# Editing a nanobody against a Pseudarthrobacter cupin

The target is a cupin domain-containing protein from Pseudarthrobacter.

Target sequence: MTQKTASISAHLIRDAGNVTELDDWGPCPEATGQQMDTRGSYLWKDENGAEAGIWECTEGPSRWVLETNEFVHVLSGSMTITPDDGEPQFVGPGDTIFVPRAGAVTGNCTRHCASFT

Starting nanobody, numbered sequentially along the chain: DVQLVESGGGLVNPGGSLRLSCAASGRPVRSLVTGWFRQAPGKEREFVVAIAGRVILNDAVSLEGRFTISRDNAKNTVYLQINSLRPEDTAVYYCASGSPRGRLGDFVEEEIQYWGQGTLVTVSS

A model of the two together, with the target as the first chain:
Amino acid sequence: MTQKTASISAHLIRDAGNVTELDDWGPCPEATGQQMDTRGSYLWKDENGAEAGIWECTEGPSRWVLETNEFVHVLSGSMTITPDDGEPQFVGPGDTIFVPRAGAVTGNCTRHCASFT
Amino acid sequence: DVQLVESGGGLVNPGGSLRLSCAASGRPVRSLVTGWFRQAPGKEREFVVAIAGRVILNDAVSLEGRFTISRDNAKNTVYLQINSLRPEDTAVYYCASGSPRGRLGDFVEEEIQYWGQGTLVTVSS
């Protein structure tokens, strides 16, 4: 017997790591210093609240309090994630960091970040 | 800075079809989350459908596939195609839009930054 029944289907997002048609999402409202310009694309959302998308920003500090648990996989550039009660975590290309719901964090991402909840 | 102007409402017979338009100005519609709400007489305003990037958000159970959203980036316009119209579809239909901020979520009224003035759809009984 397979691990999953036939009633469960996977969702495939083709080319998620190579999305070149990002839309201008304007300035990041969460920016706390220099203006951070953002681009992005929503790729998928399911009925249970899971979603996937690409988010890209210019350099700068920002502060976030997340409403969901998120995996953030860096495609290019870098970010440093600093929880309010923790140590800075550097996240470079190919790395993935989990940020829990209600976590307050500071980040700096420069290109092609994918996030999952 | 964003303005949304709905058009296409009117009086239609049951079983008919109607296409509503939401013309956006100020920002490209491809850079927004845009959708439709409706408010029937005596009822609370309710979400119908929205489009964001490759994602369509809808209340599939209540809509039975009769409502289709689409986007024309060249015309900076979002459309709502309503088929198989029923008297209970009578409502003021509002175009609504918000700025993306990473997580898409459920496109609730609290996240809406821009509203159109509404266009009335009346389905005769």
């Amino acid at each position: 017997m397979t691990q999953k029944t036939a009633s469960i289907s996977a969702h495939l997002i083709r080319d998620a790591g190579n999305v070149t048609e990002l839309d201008d999402w304007g300035p990041c409202p969460e920016a706390t210093g220099q203006q951070m310009d953002t681009r992005g694309s929503y790729l998928w959302k399911d009925e249970n609240g899971a979603e996937a998308g690409i988010w890209e920003c210019t350099e700068g500090p920002s502060r976030w309090v997340l409403e969901t648990n998120e995996f953030v996989h860096v495609l290019s550039g870098s970010m440093t994630i600093t929880p309010d009660d923790g140590e800075p975590q550097f996240v470079g290309p190919g790395d993935t960091i989990f940020v829990p719901r209600a976590g307050a964090v500071t980040g700096n991402c420069t290109r092609h970040c994918a996030s999952f909840t | 800075d964003v303005q949304l102007v709905e058009s296409g409402g009117g009086l239609v017979n049951p079983g008919g079809s109607l296409r509503l338009s939401c013309a956006a100005s100020g920002r490209p519609v491809r850079s927004l989350v845009t959708g439709w709400f409706r408010q029937a007489p005596g009822k609370e305003r309710e979400f119908v459908v929205a489009i964001a990037g490759r994602v369509i958000l809808n209340d599939a159970v209540s809509l039975e596939g009769r409502f289709t959203i689409s986007r024309d980036n060249a015309k900076n316009t979002v459309y709502l195609q309503i088929n198989s119209l029923r008297p209970e579809d009578t409502a003021v239909y509002y175009c609504a839009s918000g700025s993306p901020r990473g997580r898409l979520g459920d496109f609730v009224e609290e996240e809406i930054q821009y509203w159109g003035q509404g266009t009335l759809v009346t389905v005769s009984s």

Every structure and binding outcome here is a prediction, with no experimental measurement behind it.

## R27K and A52S

Q: Binder R27 grazes target D24 and W25, while A52 rests against target Y42. Is binding preserved, improved or reduced following R27K and A52S?

A: Greatly reduced, in the prediction, so the starting design stays. The mutant cannot be placed reliably on the target. Serine may be too polar beside the tyrosine ring, though either edit could be responsible.

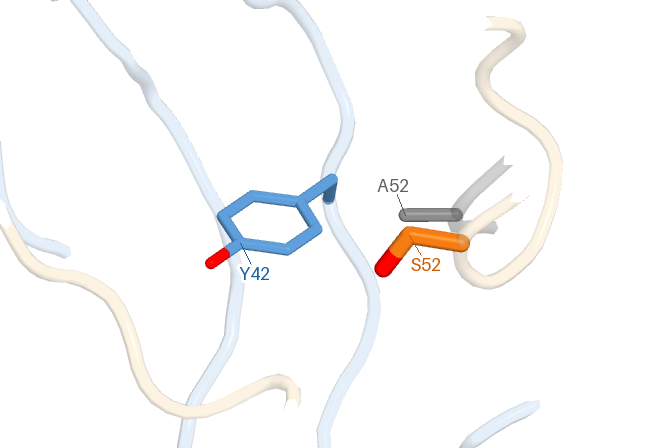
A52S beside target Y42, with the old side chain gray, the new one orange and target residues blue. Dashes in these pictures mark polar contacts in a single prediction; some don't hold up in repeat predictions, and the text doesn't count them.

## R30F and G105S

Q: Binder R30 lies against target D23, and the backbone of G105 hydrogen-bonds to target E51. Do R30F and G105S favour binding or disfavour it?

A: They strongly disfavour predicted binding and are dropped. No dependable complex emerges. Phenylalanine is probably a poor partner for aspartate, and serine may crowd the backbone bond.

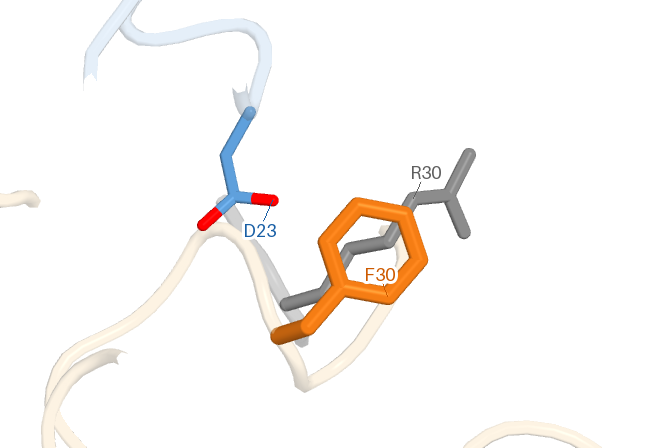
R30F beside target D23.

## G105T and D106S

Q: Next to the bond from binder G105 to target E51, binder D106 forms a salt bridge with target K45. Do G105T and D106S impair binding?

A: Yes, modelled binding is severely impaired, and neither is kept. The binding geometry becomes uncertain. Serine cannot replace the negative charge, and threonine may restrict the CDR3 loop.

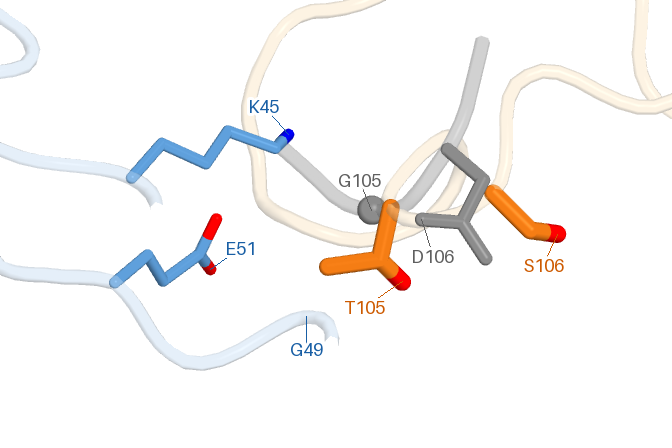
G105T and D106S with target K45, G49 and E51.

## R101Y and L104I

Q: The binder's R101 backbone hydrogen-bonds to target Y42. Its L104 sits against target Y42 and K45 and makes a backbone bond to E51. Would R101Y and L104I be worth keeping?

A: No, computed binding declines steeply. There is no trustworthy complex to inspect, but isoleucine branches closer to the backbone than leucine and might fit less easily.

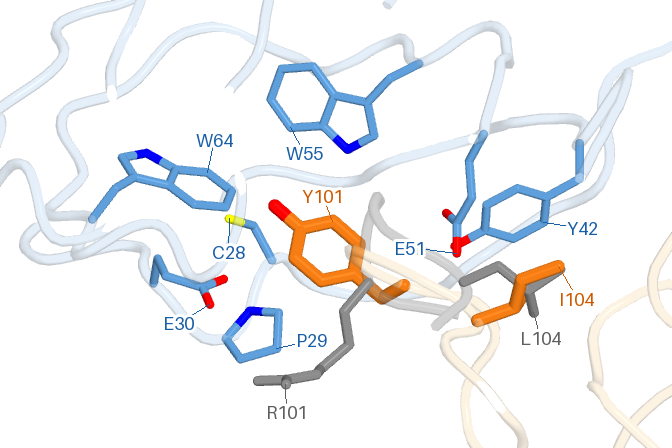
R101Y and L104I among target residues including E30, Y42 and E51.

## P100I and L104T

Q: Binder P100 nestles against target W25 and Y42, and binder L104 also covers Y42. True or false: P100I and L104T would boost affinity.

A: False; predicted affinity falls sharply, and both are discarded. The mutant has no clear placement. Losing proline's rigidity and leucine's reach could loosen the fit around Y42.

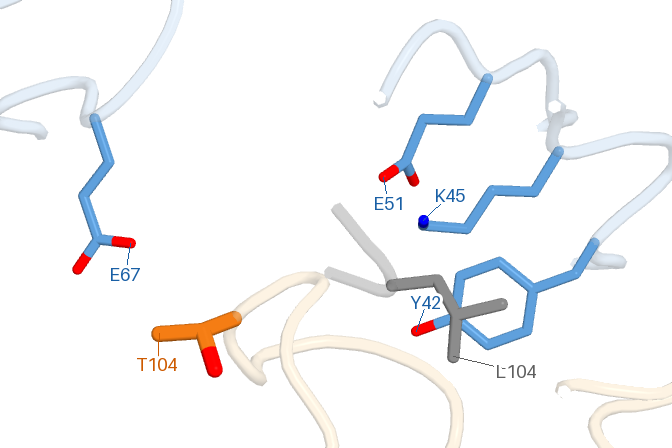
L104T, laid onto the earlier design's pose, with target Y42, K45, E51 and E67.

## L57K and R101E

Q: Binder L57 leans on target K45, while R101 bonds to target Y42 through its backbone. Is binding preserved, improved or reduced following L57K and R101E?

A: Expected binding is much reduced, so neither stays. The modelled arrangement is unreliable, but repulsion is plausible: lysine would approach target K45, and glutamate could approach target E30.

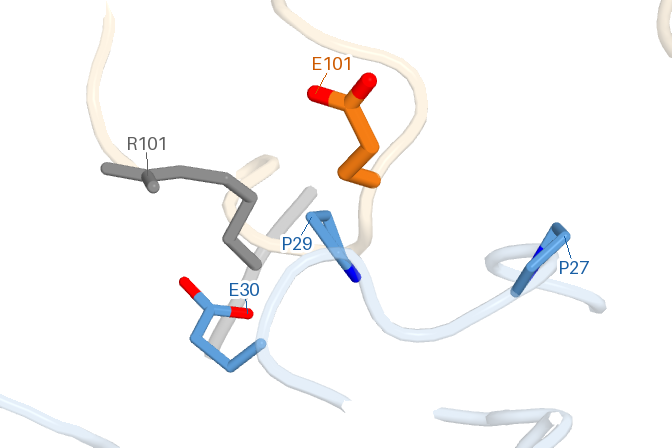
R101E, overlaid on the earlier design's pose, with target P27, P29 and E30.

## P100I and G105E

Q: Binder P100 contacts target W25 and Y42, and G105 bonds to target E51. Do P100I and G105E favour binding or disfavour it?

A: They heavily disfavour it in the prediction and are set aside. No convincing binding mode appears. Glutamate may repel E51, while isoleucine may alter the loop's shape.

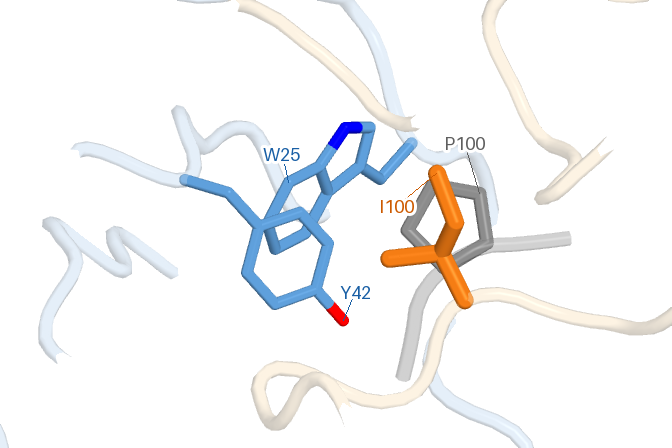
P100I with target W25 and Y42.

## R30Y and S31N

Q: In the binder's CDR1, R30 touches target D23 and S31 hydrogen-bonds to the backbone of target D24. Do R30Y and S31N impair binding?

A: Yes, predicted binding suffers badly, leaving the start as the best design so far. The mutant's position is uncertain. It gives up a positive charge beside two acids, and asparagine may be too long to reproduce serine's bond.

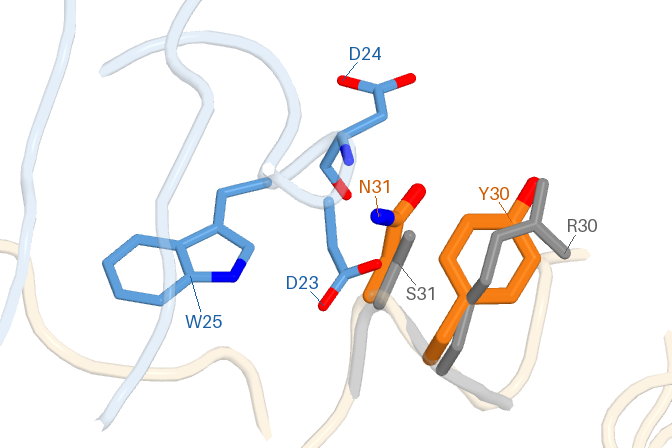
R30Y and S31N, laid onto the earlier design's pose, with target D23, D24 and W25.

## G102R and R103F

Q: Binder G102 makes a backbone hydrogen bond to target Y42. Binder R103 lies against target E51 and T68, with a salt bridge to the first and a hydrogen bond to the second. Would G102R and R103F be worth keeping?

A: Yes, computed binding improves greatly, and this becomes the best design so far. R102 trades the backbone bond for contact with target W55 and W64 and a salt bridge to E70. F103 settles against target E51, E67 and T68.

Arginine seems suited to position 102 because it can lie along aromatic rings while its charged tip reaches an acid. Since the edits arrive together, neither can take sole credit.

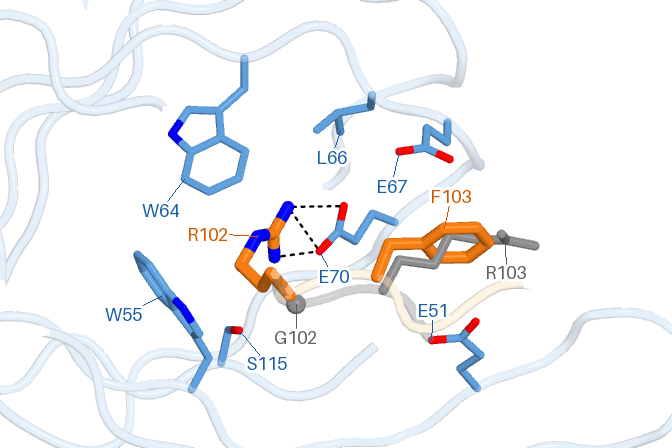
G102R and R103F with target residues including E51, W55, W64, E67 and E70.

## S31D and L104K

Q: Binder S31 bonds to the target's D24 backbone, and L104 engages target Y42, K45 and E51. True or false: adding S31D and L104K would boost affinity.

A: False; modelled affinity drops far, and both are rejected. D31 keeps the hydrogen bond but brings negative charge close to target D23 and D24. K104 abandons leucine's contacts for a salt bridge with target E67. Binder R101 gains a bridge to target E30, and F103 shifts to target W64. These new pairings apparently cannot offset the repulsion and the rearranged loop.

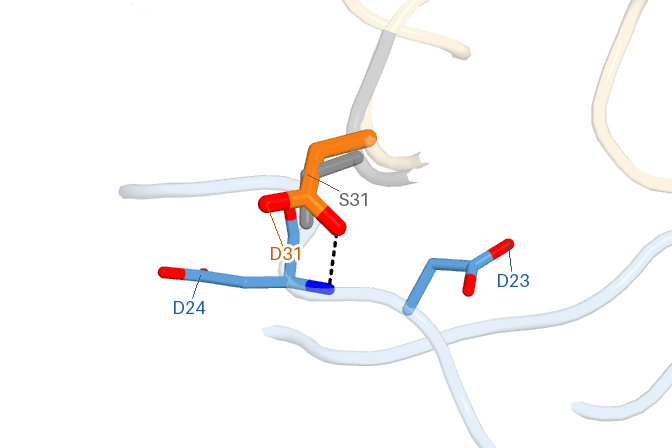
S31D beside target D23 and D24.

## R101K and G105P

Q: Binder R101 now bridges to target E67 as well as bonding to Y42, and G105 still bonds to target E51. Is binding preserved, improved or reduced following R101K and G105P?

A: Predicted binding is reduced, so neither carries forward. K101 keeps the backbone bond but loses the salt bridge. Proline, lacking a backbone NH, loses the E51 bond and only skims target K45. Those losses probably outweigh a new backbone bond from binder L104 to K45.

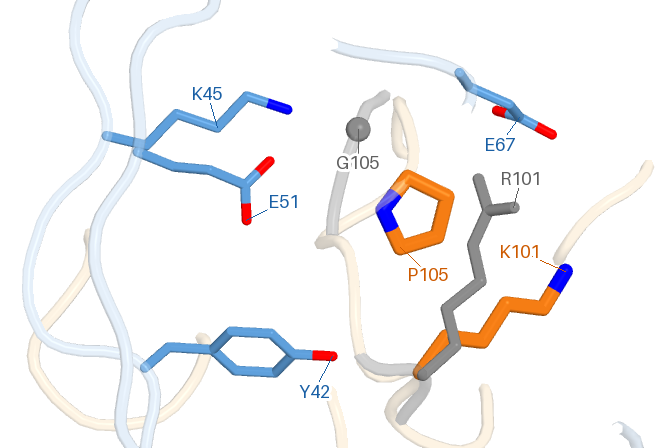
R101K and G105P with target Y42, K45, E51 and E67.

## G53S and S99H

Q: Neither G53 nor S99 of the binder makes steady contact with the target. Do G53S and S99H favour binding or disfavour it?

A: They favour computed binding, and both join the best design so far. S53 fits against target S41 and Y42 and hydrogen-bonds to the Y42 backbone, whereas H99 finds no lasting partner. A small polar group reaching the target's strand is a plausible explanation, though H99 could contribute indirectly.

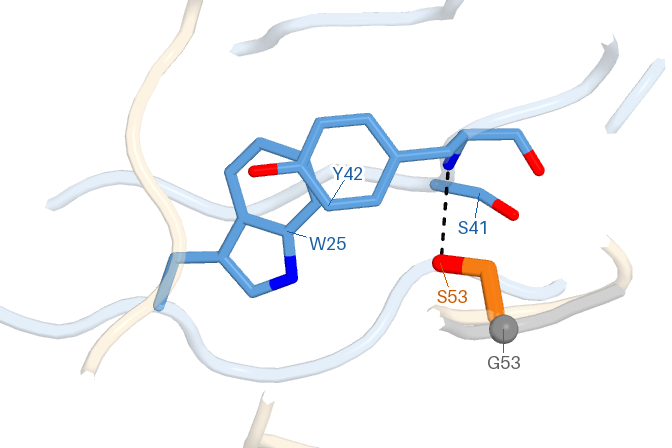
G53S with target W25, S41 and Y42.

## S53R and F103W

Q: Binder S53 holds target S41 and Y42, while F103 covers target E51, E67 and T68. Do S53R and F103W impair binding?

A: Yes, expected binding is heavily impaired, and both are dropped. R53 exchanges serine's contacts for salt bridges with target E21 and D23, and W103 loses target E67. Binder R54 and V55 also lose contact with target L43, suggesting that the added bulk disturbs the close fit of CDR2.

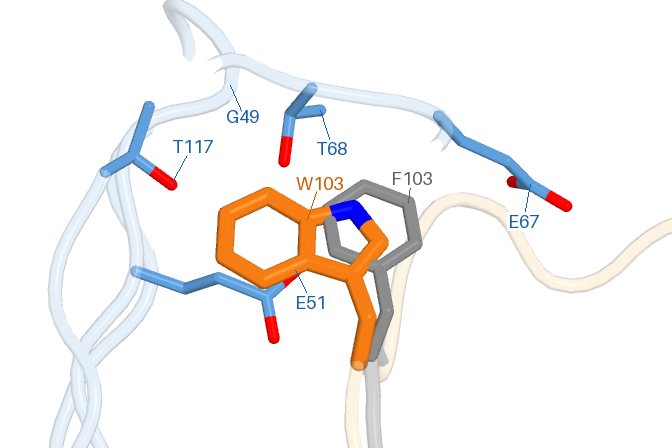
F103W with target residues including E51, E67 and T68.

## R27Y and V33P

Q: Binder R27 now hydrogen-bonds to the target's D24 backbone, and V33 brushes target Y42. Would R27Y and V33P be worth keeping?

A: No, predicted binding declines sharply. Y27 has no stable contact, and P33 still only brushes Y42. The binder also loses its S31 bond to D24 and its P100 contact with Y42. Either removing arginine's bond or stiffening the backbone with proline could unsettle the loops.

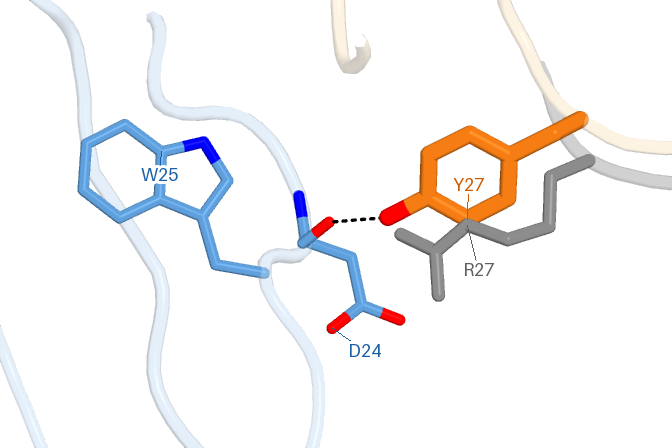
R27Y with target D24 and W25.

## R102F and G105T

Q: Binder R102 meets target W55, W64 and E70, while G105 bonds to target E51. True or false: R102F and G105T would boost affinity.

A: False; computed affinity goes down, and neither is adopted. F102 touches target W55, W64, E70 and T117 but cannot form the salt bridge. T105 loses the E51 bond, and binder F103 moves from target E51 and T68 toward W64 and L66. Extra nonpolar contact seems insufficient to replace the polar links.

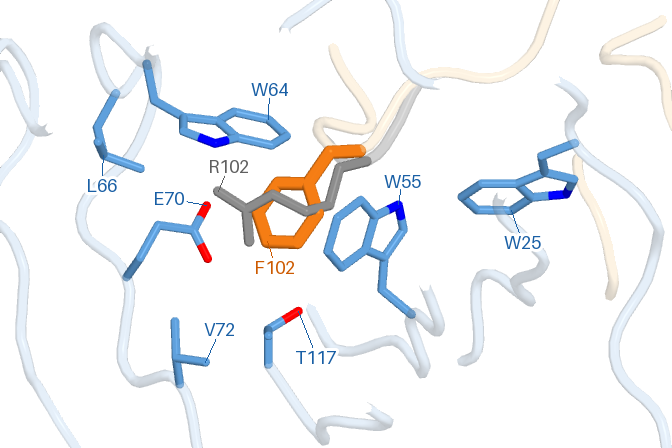
R102F with target residues including W55, W64, E70 and T117.

## T34V and R102P

Q: Binder T34 has no steady target partner, while R102 spans target W55, W64 and E70. Is binding preserved, improved or reduced following T34V and R102P?

A: Modelled binding is greatly reduced, so both are discarded. P102 still touches the tryptophans but loses the E70 bridge, and binder F103 loses target E67. This again suggests that the charge at 102 matters, although loop strain or T34V may contribute.

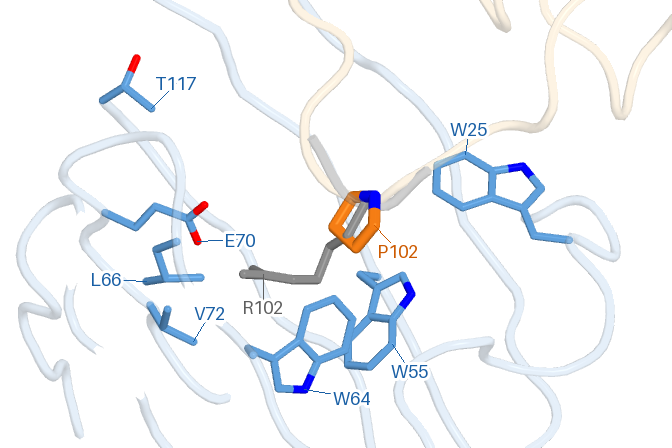
R102P with target residues including W55, W64 and E70.

## S53N and D106P

Q: Binder S53 contacts target S41 and Y42, and D106 pairs with target K45. Do S53N and D106P favour binding or disfavour it?

A: They disfavour predicted binding and are not kept. N53 retains serine's contacts and adds a hydrogen bond to target D23, but P106 merely grazes K45. The missing salt bridge is a likely cause, though neither edit is tested alone.

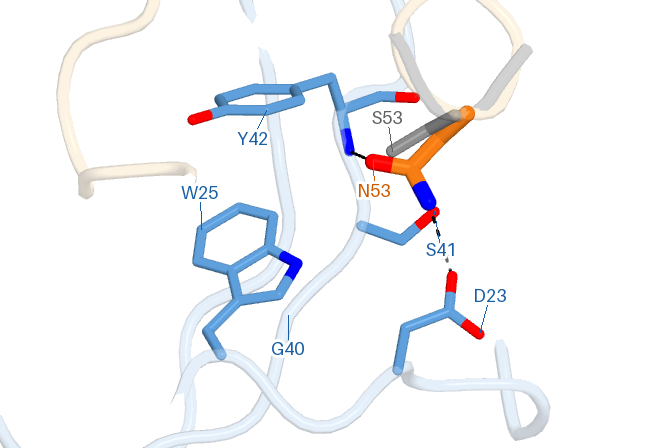
S53N with target residues including D23, S41 and Y42.

## The design with G53S, S99H, G102R and R103F

The overall best design carries these four edits. It has a confidently modelled interface and is predicted to bind far better than the start.

Final sequence: DVQLVESGGGLVNPGGSLRLSCAASGRPVRSLVTGWFRQAPGKEREFVVAIASRVILNDAVSLEGRFTISRDNAKNTVYLQINSLRPEDTAVYYCASGHPRRFLGDFVEEEIQYWGQGTLVTVSS

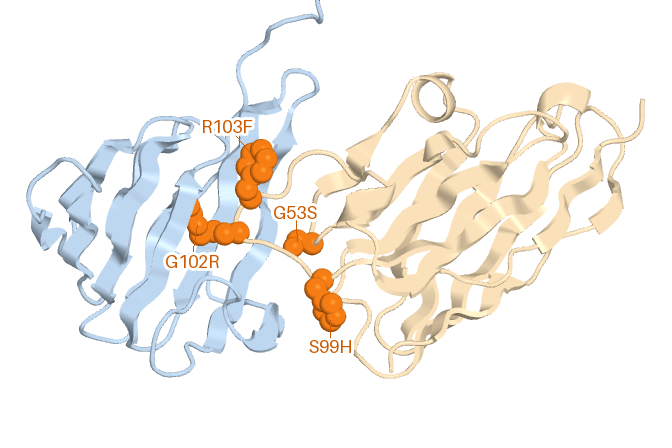
The final complex, with the target pale blue, the binder pale orange and side chains that differ from the start as orange spheres.

## What this target wants from a binder

The predictions favour a binder that surrounds target Y42 with compact or nonpolar side chains, here A52, V55, P100 and L104. A small polar residue at binder position 53 adds a bond to that tyrosine's backbone.

In CDR3, they favour arginine at 102 to meet both the target's W55/W64 pair and E70, with phenylalanine beside it at 103. Binder R101 and D106 supply opposite charges for target E67 and K45, and glycine at 105 preserves the backbone bond to target E51. In CDR1, binder R27, R30 and S31 suit the target's acidic D23 and D24.

Because the edits come in pairs, the cautions are inferences. The predictions argue against like charges near target D23, D24 or K45, against new prolines in or beside the binding loops, and against replacing binder L104 or G105. They also discourage new salt bridges that come at the cost of close packing and backbone hydrogen bonds.